The target is a YlxR domain-containing protein from Campylobacter: MQIRSCVVCKNKFEQKKLLRFRIKNYKINKEDLTGRSFYICSDCIKKEEKILKKAVSRFVRISSLDELKGD

The starting antibody Fv, numbered sequentially along its heavy (H:) and light (L:) chains, is: VH: EVQLVQSGAEVKKPGASVKVSCKASGTNFTHFEFHWVRQAPGQGLEWIGGIILYKDEIFYRRKFQGRVTMTADTSTSTVYMELSSLRSEDTAVYYCARNKFFTTKSFARWGQGTLVTVSS VL: DVQVTQSPSSLSASVGDRVTITCRSSQSLLDSNGKNLLSWYLHKPGKAPQLLIYEASKRASGVPDRFSGSGSGTDFTLTISSLQPEDFATYYCQQSLSNPYTFGQGTKVEIK

Predicted structure:
């Protein structure tokens, strides 16, 4: 069982209960399962766009939440 | 772009079980909710239940509770629905569906459907 | 359980007609973020359902702008401004505020 911190609230959770985002060249990697990861919990992912953009800005440069979304 | 590909048609006898698979393309499988919806001949759409992968939560419509099991395999990006104690009224096309992204509750992507026929 | 009821159950129309379908919910579909969790789908026999409108008024990707949704709370409307041959289908509303995620009974739009 792996434990990870949510980058928004800093609380610890089981990794399988977190949204995992992979980093490639300062962008979200949606192409494969490689690269370093950060995690956001299910409560925090529902927060306002500007809160989420600020929380992830040290990992990736995104202009909108659409870059975090989907596949 | 994202595809949900379901397993093929099944013919079953009353009392049997059926397990339908739904394989999702893409790399963010666990970011989504997957839901199962069926349509019996001449009837409307009926929601059966869903699995929220990023919360590790499963929930069923009460009428199916006790007969349905929904599971997921993250290594193969596949969700499953198993329906047991089949009756003739379970004859239907079964669809898997997925939300567009983690903040929406709409079913933006749908599998092609799996016909399950229950007959003597 | 939240129930959603469509009206009419069926209608006959010609290509070019304006079509309006209503969906009424037994309770408000506003979530805590002020979003109306009501979706509209198109369904043709032998094909998968297709999402048309989400959050009451937002058009899904690739959906023509002749489709529009409106309403809030308990009363919602799908409008097709100029019916095309490919629009003859059954339409469903669906609430996704709470379990069970219920569909309306459907509205069949037939060629006159």
């Amino acid at each position: 069982m792996q434990i990870r911190s949510c980058v928004v609230c800093k609380n610890k959770f089981e990794q399988k209960k977190l949204l995992r985002f992979r980093i490639k060249n300062y962008k979200i990697n949606k192409e494969d399962l490689t690269g370093r990861s950060f995690y956001i919990c299910s409560d925090c992912i529902k927060k306002e766009e500007k809160i989420l953009k600020k929380a992830v800005s040290r990992f990736v440069r995104i202009s909108s939440l659409d870059e975090l979304k989907g596949d | 772009e994202v595809q949900l590909v379901q397993s093929g048609a099944e013919v079953k006898k009353p009392g049997a079980s059926v397990k339908v698979s739904c394989k999702a393309s893409g790399t963010n499988f666990t970011h989504f909710e997957f839901h199962w919806v069926r349509q019996a001949p001449g009837q409307g759409l009926e929601w059966i239940g869903g699995i929220i992968l990023y919360k590790d939560e499963i929930f069923y419509r009460r009428k199916f509770q006790g007969r349905v099991t929904m599971t997921a395999d993250t290594s193969t990006s596949t969700v499953y629905m198993e329906l047991s104690s089949l009756r003739s009224e379970d004859t239907a096309v079964y669809y898997c569906a997925r939300n567009k992204f983690f903040t929406t509750k709409s079913f933006a992507r749908w599998g092609q459907g799996t016909l399950v026929t229950v007959s003597s | 359980d939240v129930q959603v009821t469509q009206s009419p159950s069926s209608l006959s129309a010609s290509v070019g007609d304006r079509v309006t379908i209503t969906c009424r919910s037994s309770q408000s579909l506003l979530d805590s973020n002020g979003k109306n969790l009501l979706s509209w789908y198109l369904h043709k026999p032998g094909k998968a359902p297709q999402l048309l409108i989400y959050e009451a008024s937002k058009r899904a990707s690739g959906v023509p702008d002749r489709f529009s949704g409106s309403g809030s709370g308990t009363d919602f409307t799908l409008t097709i401004s100029s019916l095309q041959p490919e629009d003859f289908a059954t339409y469903y509303c669906q609430q996704s505020l709470s379990n069970p995620y219920t569909f309306g009974q459907g509205t069949k739009v037939e060629i006159k």

Every structure and outcome here is a computed prediction, and nothing has been measured in a lab.

What happens when H:H31L and H:R98N are made together? Predicted binding is far weaker than for the start. In CDR-H1, H:His31 rests against target Leu19 and Phe21 and hydrogen-bonds to the Arg20 backbone, while H:Arg98 in CDR-H3 forms a salt bridge with target Asp71. Leucine has no polar side-chain group and asparagine has no charge. Either could matter, but the mutant has no reliable modelled pose to check.

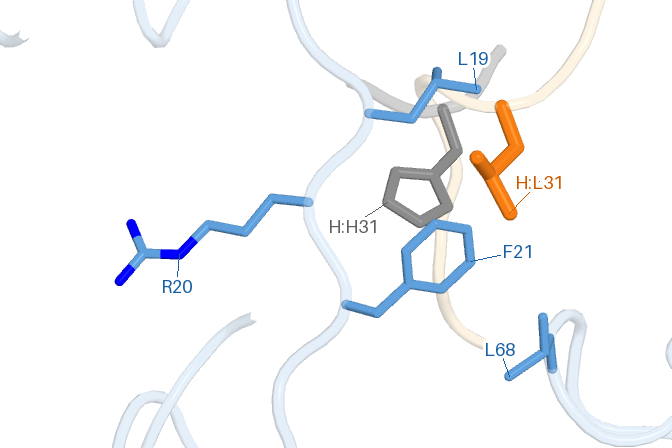
H:H31L is shown with the old side chain in gray, the new one in orange, and target Leu19, Arg20, Phe21 and Leu68 in blue. Each close-up shows one of several predicted models, with close polar atoms joined by dashes; the text goes by what most predictions agree on, which may be fewer bonds.

How does H:K55D fare alongside H:F101W? The pair gives a predicted loss. H:Lys55 in CDR-H2 touches target Ser42 near the like-charged Lys46, and H:Phe101 in CDR-H3 leans on target Lys69. Aspartate might seem a better neighbour for a lysine, but any benefit could be masked by the bulkier tryptophan. The mutant's placement is too uncertain to tell.

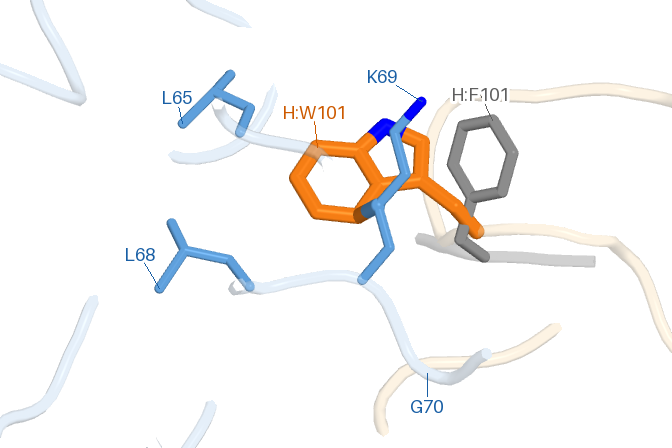
H:F101W is shown with target Leu65, Leu68, Lys69 and Gly70.

What does H:F102I do in CDR-H3? Predicted binding is improved, making this the running best. The phenylalanine sits against target Leu19, Phe21, Ile45, Leu68 and Lys69, a mostly hydrophobic patch. Isoleucine keeps all but Leu68 and adds a backbone-to-backbone hydrogen bond with Lys69. Nearby, H:Phe101 now reaches target Asp66, H:Thr103 meets target Lys46, and H:Lys55 is no longer close to that lysine. The smaller, branched side chain may let the loop settle more snugly.

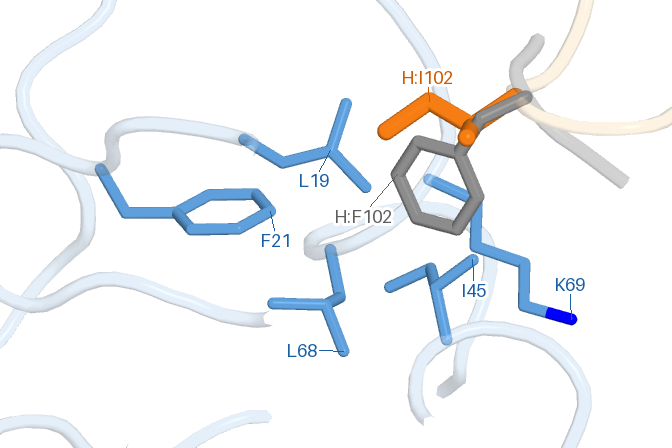
H:F102I is shown among target Leu19, Phe21, Ile45, Leu68 and Lys69.

And H:R109N, at the end of the same loop? Predicted binding is essentially unchanged, so the arginine stays. Its salt bridge to target Asp71 disappears in the mutant, and asparagine finds no lasting partner. Meanwhile H:Thr27 trades its contacts with target Lys30 and Glu31 for a hydrogen bond to Asp71, and H:Phe32 meets target Gly70. This rearrangement may offset the missing bridge.

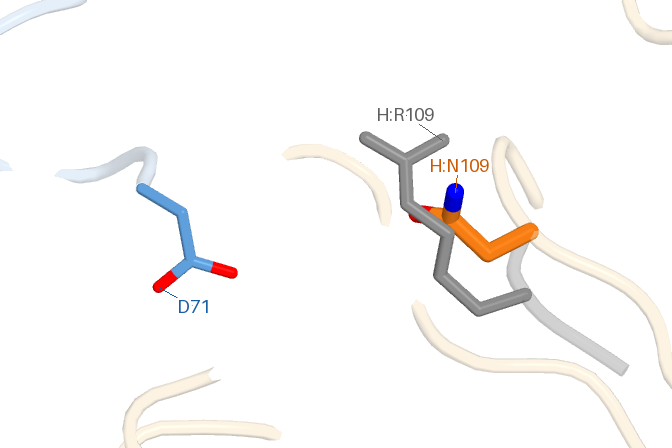
H:R109N is shown with target Asp71.

What comes of H:T103D, also in CDR-H3? It brings a predicted gain and is carried forward. Both threonine and aspartate lie against target Lys46. A negative charge beside a lysine is plausibly helpful, but no salt bridge appears, and H:Lys55 is again near that same positive charge. The contacts do not clearly explain the gain.

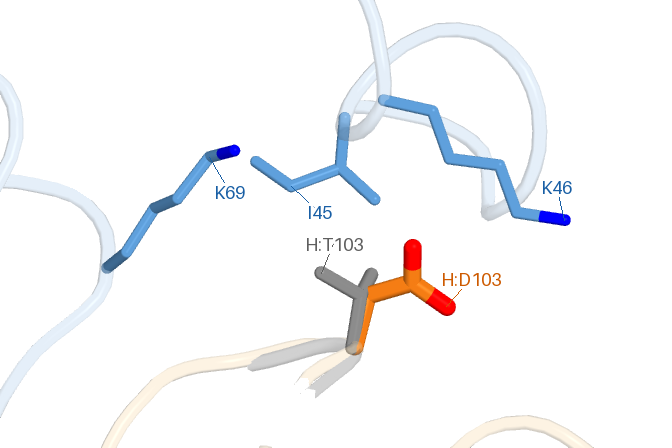
H:T103D is shown with target Ile45, Lys46 and Lys69.

How does the design respond to H:T27Y with H:K55L? Predicted binding is sharply reduced. H:Thr27 in CDR-H1 lies along target Lys30, Glu31 and Asp32 and hydrogen-bonds to the Lys30 backbone, whereas tyrosine only rests against Lys30. H:Leu55 sheds the like-charge pairing but also leaves target Ser42, making a backbone hydrogen bond with Lys17 instead. The large ring may suit the target loop poorly, though neither mutation is tested alone.

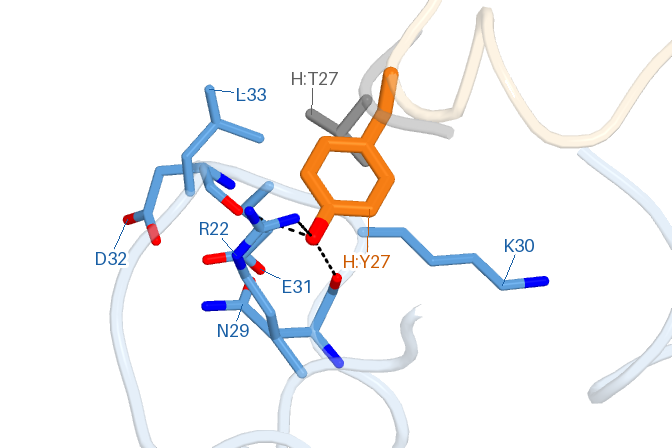
H:T27Y is shown with target Arg22 and Asn29 through Leu33.

What about H:F32T combined with H:I102W? The predicted loss is large, and the complex cannot be modelled with confidence. H:Phe32 in CDR-H1 only grazes target Lys69 through Asp71, while H:Ile102 occupies the hydrophobic patch. Tryptophan may be too big there, consistent with isoleucine outdoing phenylalanine, but removing the H:Phe32 ring could also unsettle the antibody's loops.

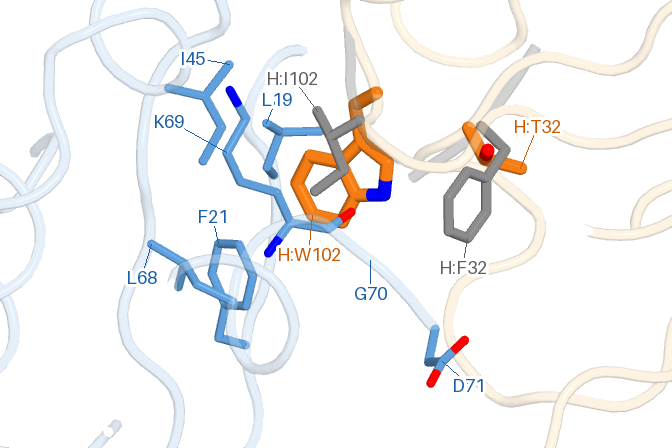
H:I102W and H:F32T are shown with target Leu19, Phe21, Ile45 and Leu68 through Asp71.

Where do H:K100R and H:I102D lead? They lead to much weaker predicted binding, with no dependable pose. H:Lys100 in CDR-H3 only brushes the end of the target chain, and arginine preserves its charge. Replacing H:Ile102 with aspartate would put a charge against target Leu19, Phe21 and Ile45. That is the likelier cause on chemical grounds, although the pair cannot prove it.

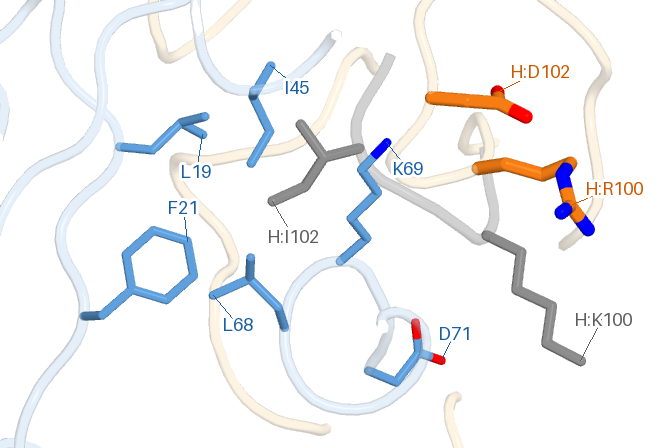
H:I102D and H:K100R are laid onto the earlier pose, with target Leu19, Phe21, Ile45, Leu68, Lys69 and Asp71.

What is the effect of H:D103G plus H:R109S? Predicted binding drops steeply. Glycine scarcely reaches target Lys46, where aspartate made contact, and serine loses the arginine's salt bridge to target Asp71. H:Thr27 also lets go of target Asp32, and H:Asn28 loses its hydrogen bond to the target's Gly70 backbone. Since H:R109N was tolerated earlier, a loop loosened by glycine is one possible explanation.

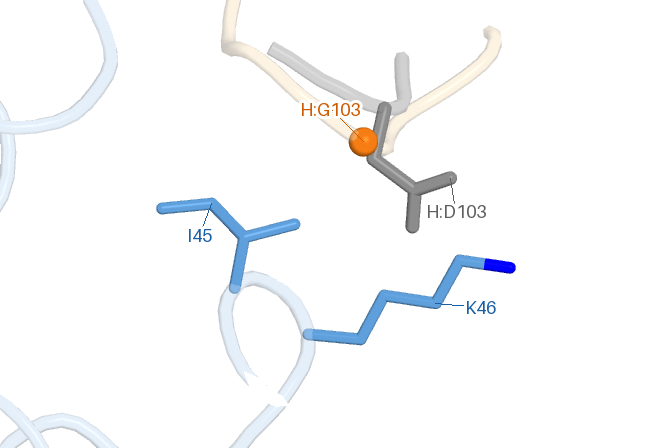
H:D103G is shown with target Ile45 and Lys46.

How do H:K55S and H:D103E compare with the running best? Their predicted binding is weaker. Serine gives up the lysine's contact with target Ser42 and only skims Lys17, while glutamate meets target Lys46 as aspartate did. Removing the like charge at H:Lys55 is not enough here, perhaps because its packing is useful or because glutamate is too long.

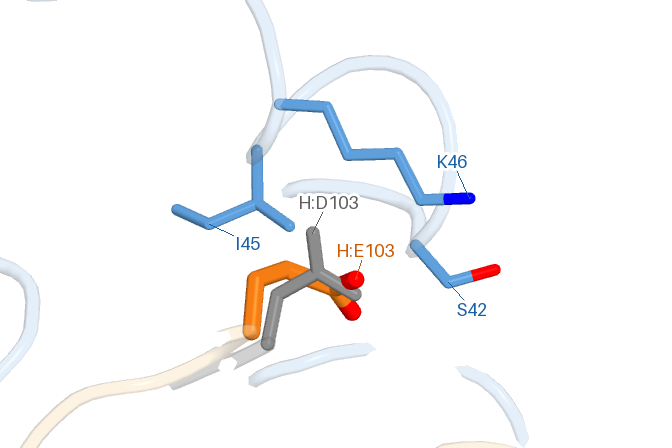
H:D103E is shown with target Ser42, Ile45 and Lys46.

What does H:D103A do on its own? Predicted binding is stronger, and this mutant becomes the running best. Alanine still touches target Lys46, so that contact needs no negative charge. H:Lys100 gains a backbone-to-backbone hydrogen bond with target Asp71, while H:Asn28 loses its bond to target Gly70. A methyl group may provide enough packing while letting CDR-H3 sit more comfortably.

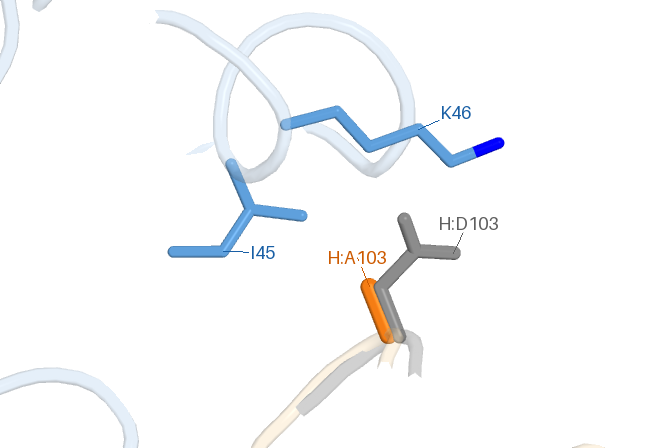
H:D103A is shown with target Ile45 and Lys46.

How does H:K100S turn out? It produces a large predicted loss and leaves the binding pose uncertain. The lysine bonds to target Asp71 through its backbone, which serine could equally supply, so the contacts do not account for this result.

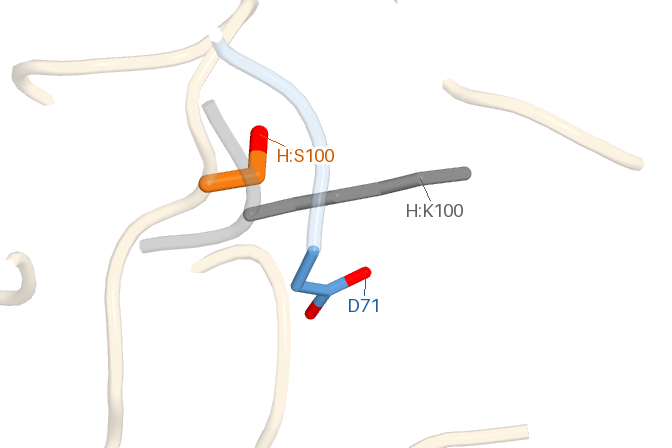
H:K100S is laid onto the earlier pose, with target Asp71.

What about its CDR-H3 neighbour, H:N99Y? Predicted binding is greatly reduced, and no trustworthy pose emerges. The asparagine makes only glancing contact with target Asp71, so there is little direct interaction to lose. A bulky tyrosine may instead disturb the shape of the loop.

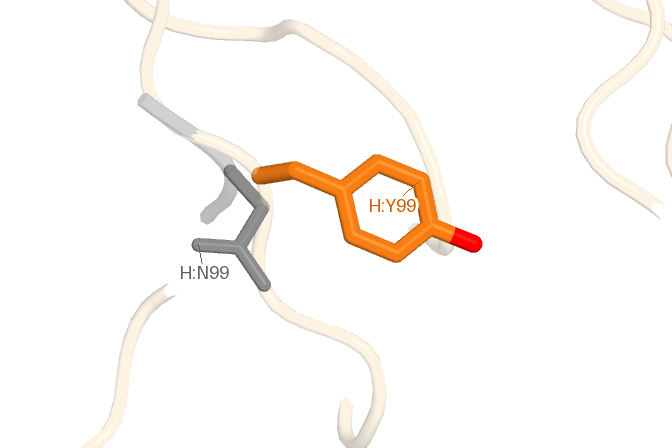
H:N99Y is shown with no target residue near enough to draw.

What follows from H:F101L? The result is far weaker predicted binding. In the running best, H:Phe101 lies against target Asp66 and Gly70, whereas leucine contacts Asp66 and Lys69. Both side chains are hydrophobic, so the broad, flat ring may fit the end of this target helix better, though the modest contact change hardly explains so large an effect.

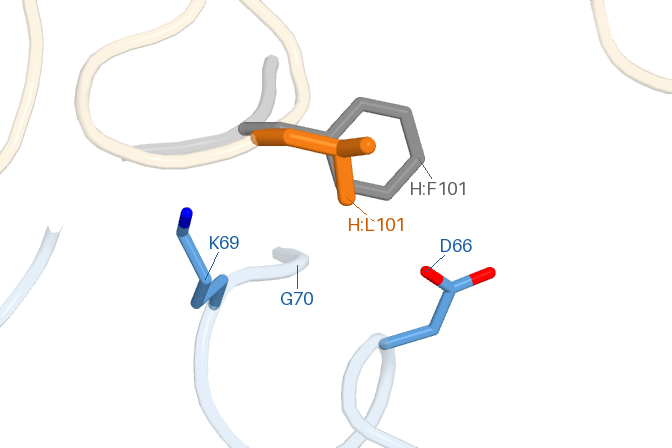
H:F101L is shown with target Asp66, Lys69 and Gly70.

What happens when H:K100S is paired with H:S106Y? There is a predicted gain, and both mutations join the running best. H:Ser100 keeps the backbone bond to target Asp71, and H:Phe101 extends its reach to target Leu65. Neither serine nor tyrosine at CDR-H3 position 106 holds a steady target contact. Yet H:K100S alone fared badly in the same background, so the tyrosine makes the difference in this pairing, perhaps by supporting the loop's shape. Its effect without H:K100S is untested.

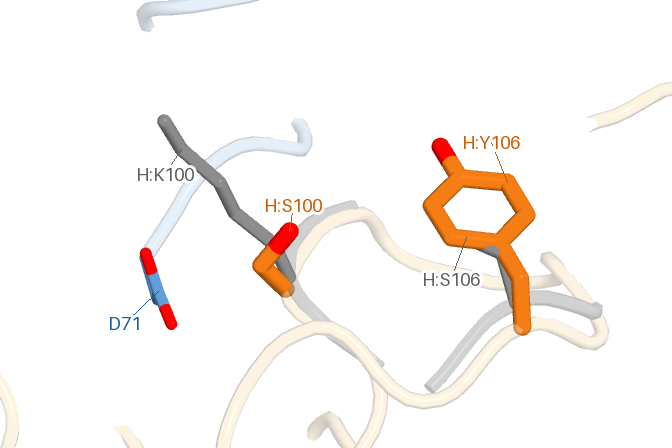
H:K100S and H:S106Y are shown with target Asp71.

How does H:H31Y perform together with H:R109Q? Predicted binding falls heavily, and the antibody cannot be placed reliably. Tyrosine may be too large for the spot where H:His31 meets target Leu19, Phe21 and the Arg20 backbone. Glutamine also cannot reproduce the salt bridge to target Asp71. The earlier tolerance of H:R109N points toward the histidine mutation, without isolating it.

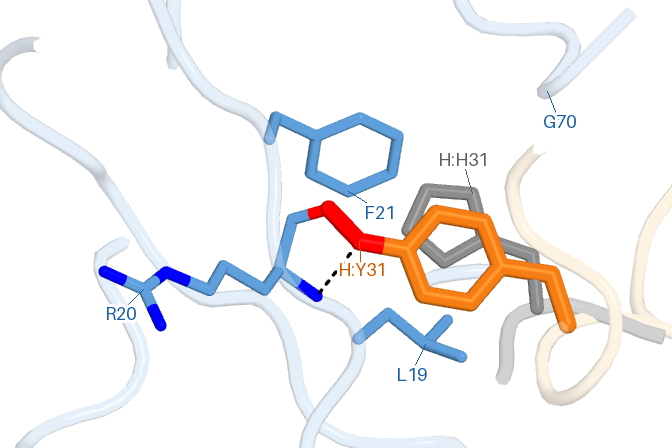
H:H31Y is shown with target Leu19, Arg20, Phe21 and Gly70.

What does H:F101A change? Predicted binding is reduced. The phenylalanine now spans target Leu65, Asp66, Lys69 and Gly70, while alanine merely brushes Lys69 and Gly70. Taken with H:F101L, this suggests that the ring supplies a fit that smaller aliphatic side chains do not.

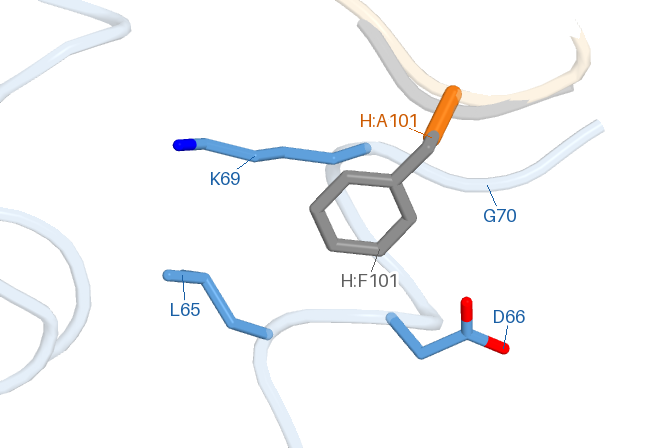
H:F101A is shown with target Leu65, Asp66, Lys69 and Gly70.

The best design overall carries H:K100S, H:F102I, H:T103A and H:S106Y, all in CDR-H3. Its interface is modelled with confidence, and its predicted binding is far stronger than that of the start.

Its sequence is: VH: EVQLVQSGAEVKKPGASVKVSCKASGTNFTHFEFHWVRQAPGQGLEWIGGIILYKDEIFYRRKFQGRVTMTADTSTSTVYMELSSLRSEDTAVYYCARNSFIATKYFARWGQGTLVTVSS VL: DVQVTQSPSSLSASVGDRVTITCRSSQSLLDSNGKNLLSWYLHKPGKAPQLLIYEASKRASGVPDRFSGSGSGTDFTLTISSLQPEDFATYYCQQSLSNPYTFGQGTKVEIK

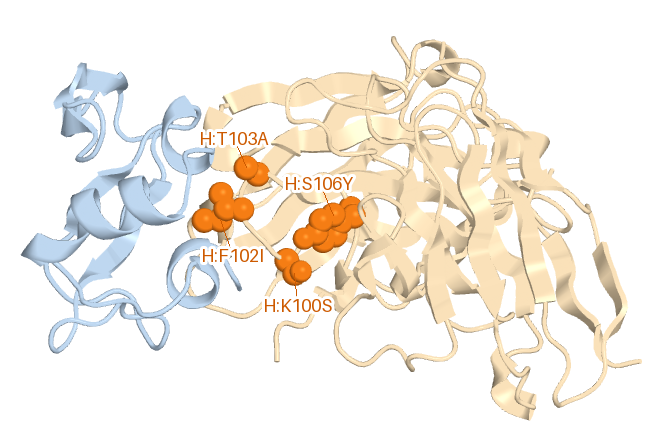
The final complex shows the target in pale blue and the binder in pale orange, with side chains that differ from the start as orange spheres.

Against this target, the predictions favor an interface carried by the heavy chain. At its centre, a branched hydrophobic residue, H:Ile102, covers target Leu19, Phe21 and Ile45. It is flanked by an aromatic ring, H:Phe101, against target Leu65, Asp66, Lys69 and Gly70, and a small side chain, H:Ala103, against target Lys46. The loop's backbone bonds to target Lys69 and Asp71, and H:Arg98 and H:Arg109 add salt bridges to Asp71, though the latter bridge appears dispensable in at least one setting. Around this core, compact, polar H:Thr27 and H:His31 bond to the target backbone, while H:Tyr54 and H:Lys55 pack against target Ser42.

The predictions argue against shrinking H:Phe101, placing tyrosine at H:Asn99, or using H:Ser100 without H:Tyr106. Less directly, the paired mutations warn against bulk or charge at H:Ile102, glycine at H:Ala103, and replacing H:Thr27, H:His31 or H:Lys55.